The starting design was a helical minibinder of 92 residues, modeled against a PepSY domain-containing protein from Sphingomonadaceae.

Target sequence: MIRTTLTALAVAALATAAPVFADRGPTQAETKAIVAKLAAAGFKSWNKIEYDPDGPKWKVDDARMLGGKTYDLQLDAKTYDIVRKDGD

Starting binder: SNEAYGYIFILLLGNLKHSGNKEAKKLAEDVIDEYEKASEKVGEEDEDELDKKFLIELLKRARESGNKKIKKIYKNVVKEYKDELKEALKEQ

Structure prediction before any mutation:
Amino acid sequence: MIRTTLTALAVAALATAAPVFADRGPTQAETKAIVAKLAAAGFKSWNKIEYDPDGPKWKVDDARMLGGKTYDLQLDAKTYDIVRKDGD
Amino acid sequence: SNEAYGYIFILLLGNLKHSGNKEAKKLAEDVIDEYEKASEKVGEEDEDELDKKFLIELLKRARESGNKKIKKIYKNVVKEYKDELKEALKEQ
Repeated sequence: MIRTTLTALAVAALATAAPVFADRGPTQAETKAIVAKLAAAGFKSWNKIEYDPDGPKWKVDDARMLGGKTYDLQLDAKTYDIVRKDGD
Repeated sequence: SNEAYGYIFILLLGNLKHSGNKEAKKLAEDVIDEYEKASEKVGEEDEDELDKKFLIELLKRARESGNKKIKKIYKNVVKEYKDELKEALKEQ
């Protein structure tokens, strides 16, 4: 009981490294940060957010503005800034 | 503030839509559809009030839901944004 089970939780996250090496969904903290960037840019909904470790980058599918078009977005892996916006 | 309402609204919609629960997804999609229809009738200057109105409506529907997943998502958002939502929750 003296050993830090928090390290075991971090090890458990590393033990699921296969999901980390494949595209994955955001954590709750990452979701909040991403949603803040999307909201500031005027997006109101989206179909999917994935982390691409090969980029590395975030991908947001079908981000939608009022009155409008959908966009596929790429976000900076560290800052969440929108770095690419592909319409249609 | 009104900026906080827009963020919280969009966050709550996203959490419901992407929860993996079909009833939560339908709730979010219904409210998004209603929101977009209402937005066609207001100017840009009224979007903050529209966001507030629809956040209050979404909170009400989520709170009154019989679905455990929807209620859990509702409780988590209200717990985290208690101070920001204080006035909005009084209007329910």

Binder helix 1 lay against the target helix bearing K32, V35 and A39 and reached target W46 and N47. Helices 2 and 3 met target K44, R64 and L66, while helix 4 supplied a salt bridge to target K32. All structures and effects on binding were computed, and none was tested experimentally. Each mutant carried one replacement in the template, the best design up to that point.

N15Y replaced a helix 1 asparagine that had no stable contact with the target. Against the starting design, the predicted advantage went to the mutant by a wide margin, and it became the template. The tyrosine lay against target Q28, T31 and K32, probably covering helix surface that asparagine was too short to reach.

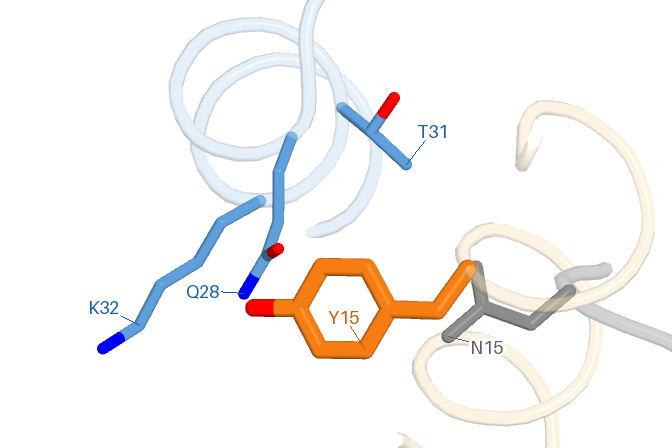
N15Y is shown with the old side chain in gray, the new one in orange, and target Q28, T31 and K32 in blue. Here and below, any dashes link polar atoms that lie close in one sampled model; the text goes by what most predictions agree on, which may be fewer bonds.

H18N altered a helix 1 histidine that touched target P26 and I49 and hydrogen-bonded to target W46. The predicted result was a large loss of binding, and histidine was retained. Asparagine still met P26 and hydrogen-bonded to target T31, which apparently did not compensate for losing W46 and I49.

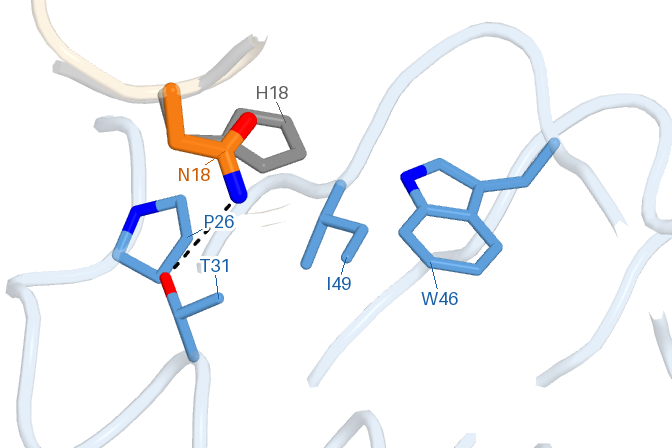
H18N is shown with target P26, T31, W46 and I49.

In helix 2, E36F replaced a glutamate that hydrogen-bonded to target S45 and formed a salt bridge with target R64. It shifted modeled binding favorably and was carried forward. The ring rested against target S45, R64 and L66, suggesting that covering the leucine and the arginine's hydrocarbon stem was worth more than the charge pair.

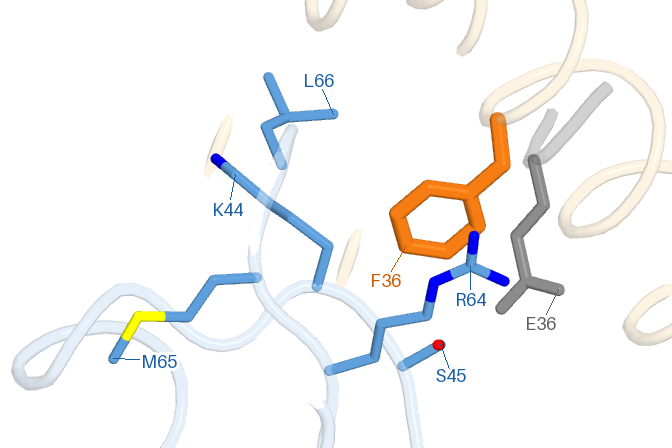
E36F is shown with target S45, R64 and L66.

I10A shortened a helix 1 isoleucine that contacted target V35, K44 and W46. The computed comparison was roughly a tie, and the template stood. Alanine touched target A39 and K44, while binder Y7 and L11 found new contacts and L11 and Y15 lost others. This repacking may have offset the smaller side chain.

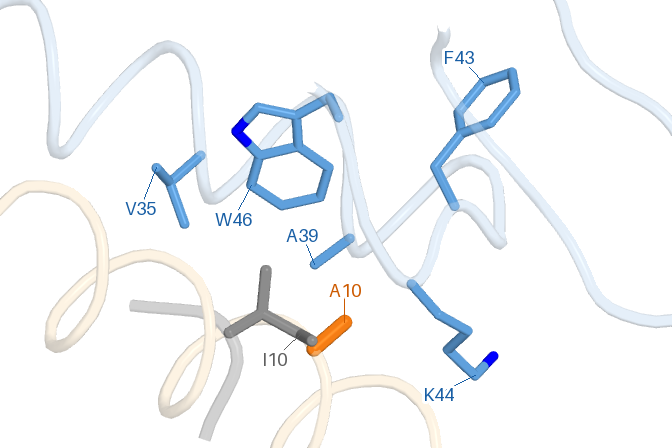
I10A is shown with target V35, A39, K44 and W46.

I32Y changed a helix 2 isoleucine that rested on target S45. A large loss of binding was predicted, and the mutant was set aside. Tyrosine added a hydrogen bond to S45 and reached target K44, but binder Y35 lost K44, and binder F36 lost target S45 and L66. The larger ring probably displaced useful neighbors.

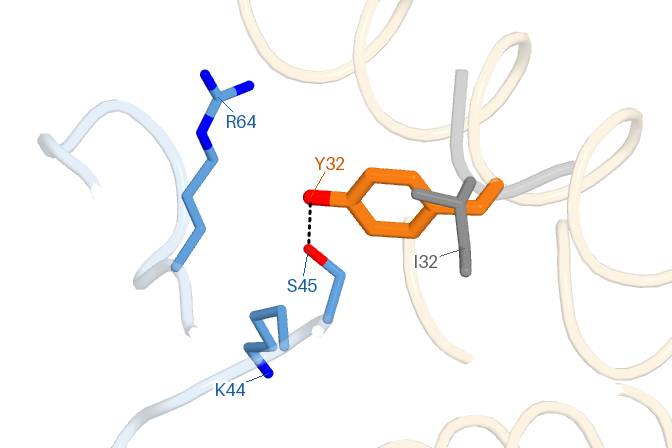
I32Y is shown with target K44, S45 and R64.

In helix 3, D51Y replaced an aspartate that formed a salt bridge with target K44. Modeled binding shifted sharply for the worse, so aspartate stayed. Tyrosine lay against K44, while binder Y35 and E47 lost their packing against that lysine. Crowding at this site was a plausible cause.

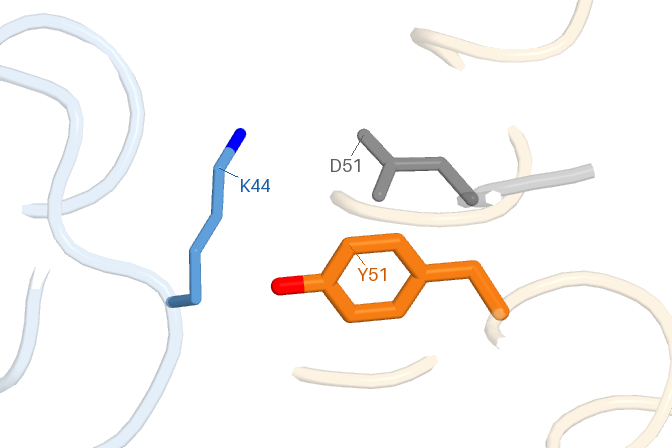
D51Y is shown with target K44.

Y15T removed the helix 1 ring that covered target Q28, T31 and K32. The template held the predicted advantage and was kept. Threonine made no lasting target contact, probably for lack of reach, and binder K17 lost its hydrogen bond to the backbone of target N47.

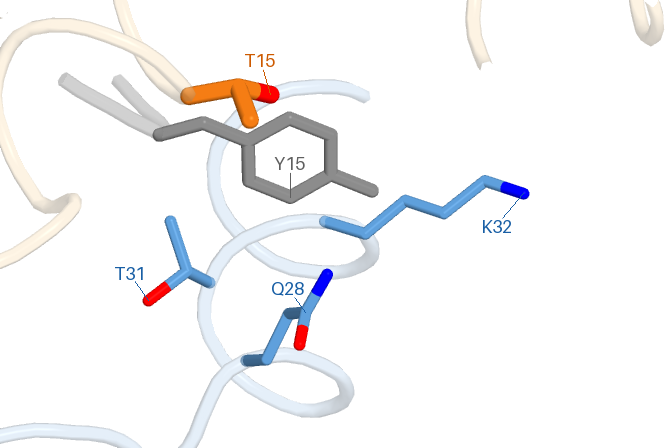
Y15T is shown with target Q28, T31 and K32.

Y15N restored the original asparagine in place of the same tyrosine on target Q28, T31 and K32. The computed result was a large loss of binding, and the reversion was dropped. Asparagine only grazed T31, and binder H18 lost target P26, suggesting that the ring also helped seat its neighbors.

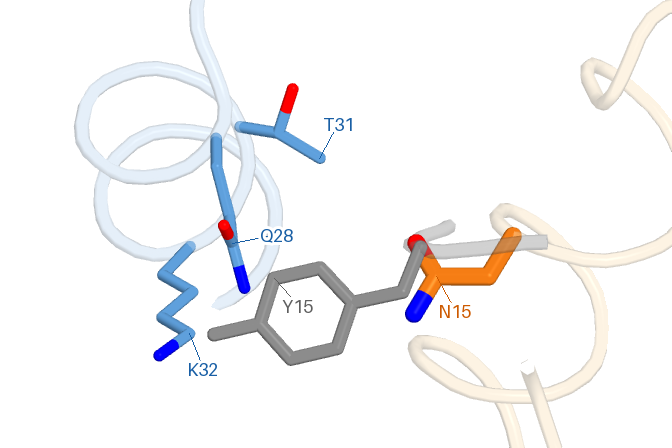
Y15N is shown with target Q28, T31 and K32.

F36A trimmed the helix 2 phenylalanine that met target S45, R64 and L66. It shifted predicted binding unfavorably and was not adopted. Alanine had no persistent contact with the target. The earlier gain at this position therefore seemed to depend on the ring's packing, beyond any effect of removing the glutamate.

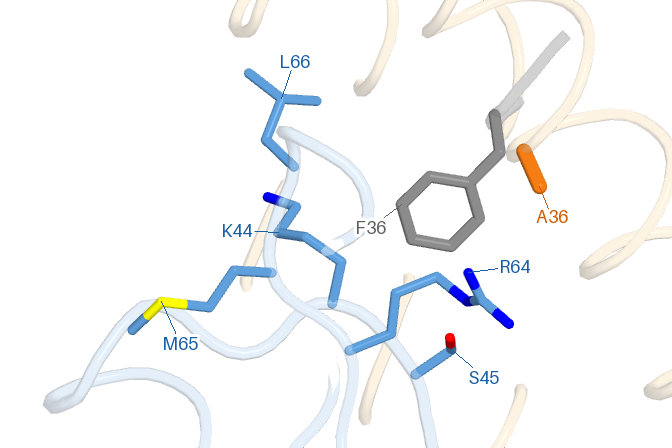
F36A is shown with target S45, R64 and L66.

Y15A reduced the helix 1 side chain on target Q28, T31 and K32 to a methyl group. The prediction strongly favored the template, which was retained. Alanine held none of those contacts, again pointing to a need for reach. The contacts did not clearly explain why threonine had cost less than alanine or asparagine.

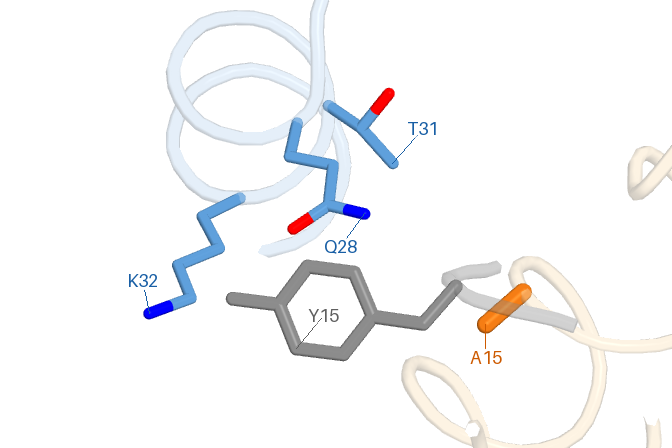
Y15A is shown with target Q28, T31 and K32.

L13F enlarged a helix 1 leucine that only brushed target K44. An improvement in binding was predicted, and this mutant became the template. Phenylalanine settled against target S45 and W46, while binder I10 gained target A39 and binder K17 gained W46. The ring likely filled spare room without dislodging its neighbors.

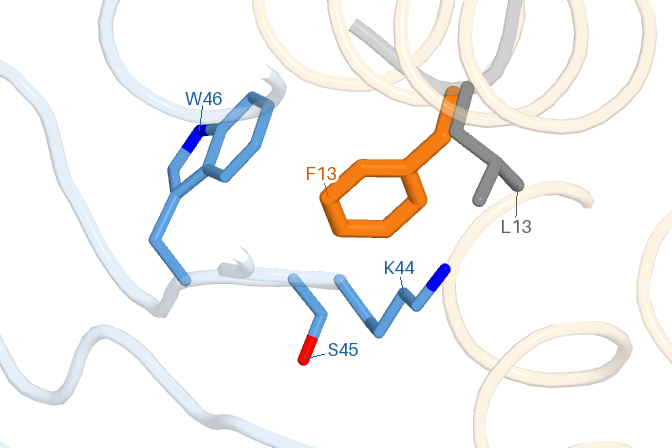
L13F is shown with target K44, S45 and W46.

In helix 3, E47L replaced a glutamate that touched target K44 and L66 and paired with the lysine's charge. Modeled binding stayed about where it was, and the template was unchanged. Leucine kept only L66. The salt bridge appeared dispensable, perhaps because binder D51 still paired with K44.

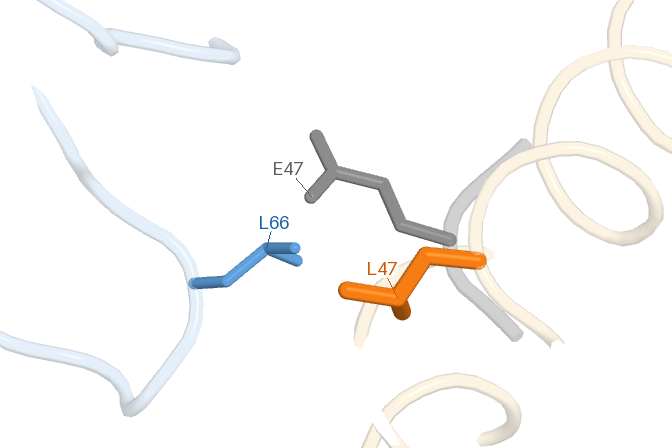
E47L is shown with target L66, the old binder superimposed on the new pose.

E80W replaced the helix 4 glutamate that formed a salt bridge with target K32. The computed advantage lay heavily with the template, so glutamate remained. Tryptophan scarcely reached target Q28, and binder Y15 lost contact with K32. The glutamate may have held that lysine against the tyrosine, although lost charge and added bulk could not be separated.

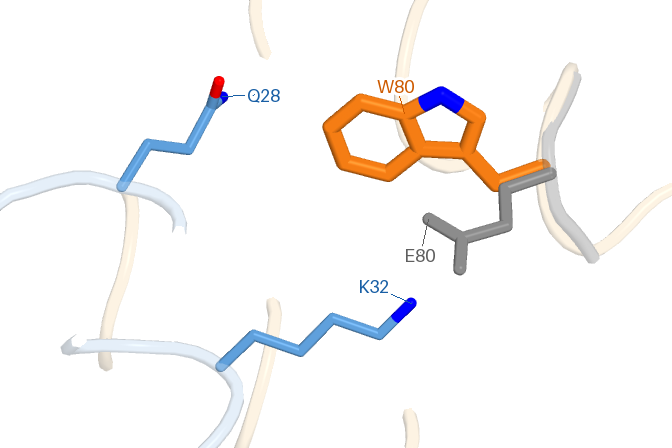
E80W is shown with target Q28 and K32.

D51N exchanged the helix 3 aspartate paired with target K44 for a neutral residue of similar size. Essentially no change in binding was predicted, and the template stood. Asparagine made only marginal contact with K44. Since losing this salt bridge was tolerated, the penalty for D51Y more likely arose from bulk.

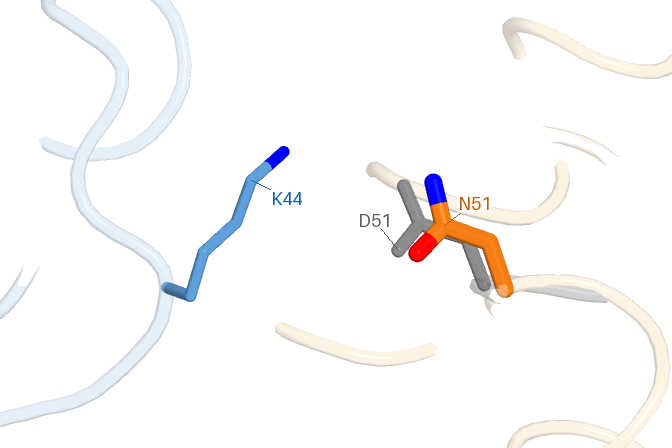
D51N is shown with target K44.

E44R reversed the charge of a binder loop residue with no sustained target contact. It left predicted binding about the same and was not carried forward. Arginine also made no stable contact, presumably lying too far from the target for its charge to matter.

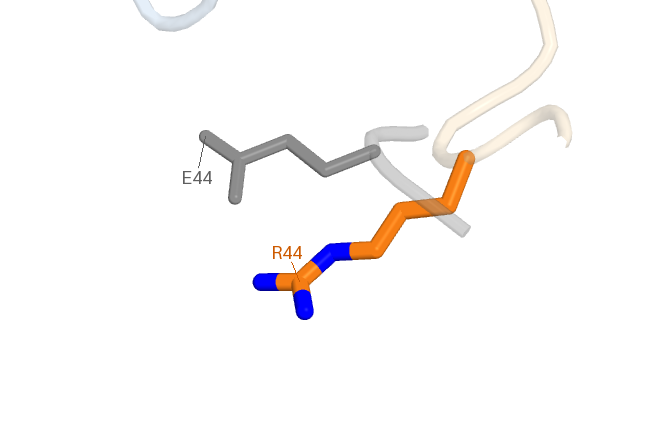
E44R is shown with the old binder superimposed on the new pose and no target residue near enough to draw.

L11I replaced a helix 1 leucine that lay against target K32 and V35. The modeled comparison favored the template by a wide margin. Isoleucine kept only V35, while binder K17 and H18 lost their packing against target W46 and P26, respectively. Branching closer to the backbone may have changed how the helix sat.

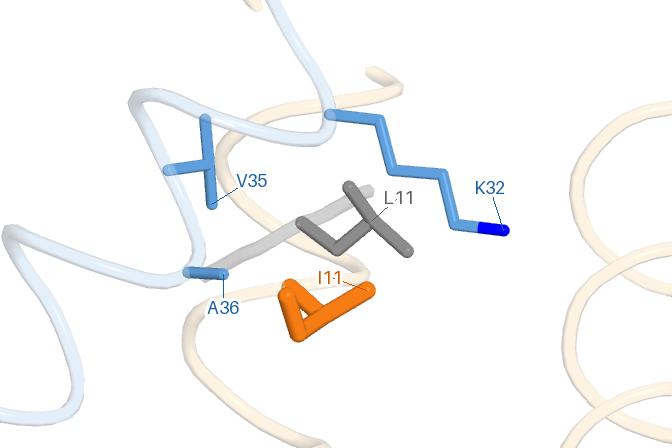
L11I is shown with target K32, V35 and A36.

The best design combined N15Y, E36F and L13F. It was predicted to bind far better than the starting design, and its interface was modeled with confidence.

Final binder: SNEAYGYIFILLFGYLKHSGNKEAKKLAEDVIDEYFKASEKVGEEDEDELDKKFLIELLKRARESGNKKIKKIYKNVVKEYKDELKEALKEQ

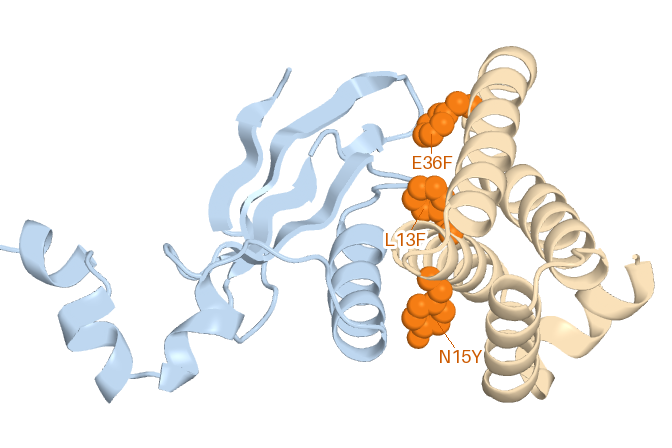
The final complex is shown with the target in pale blue, the binder in pale orange, and side chains that differ from the start as orange spheres.

For this target, the predictions favored aromatic side chains at three binder positions: tyrosine at 15 over target Q28, T31 and K32, phenylalanine at 13 over target S45 and W46, and phenylalanine at 36 over target R64, M65 and L66. They also favored keeping binder L11 against the target helix, binder H18 hydrogen-bonded to target W46, and binder E80 paired with target K32, although each was compared with only one alternative.

Alanine at binder position 10 and arginine at 44 were tolerated, as was the loss of either salt bridge to target K44 on its own. The predictions argued against small side chains at binder positions 15 and 36, asparagine at 18, isoleucine at 11 and tryptophan at 80. They also disfavored tyrosine at 32 or 51, where new contacts with target K44 came at the expense of existing packing.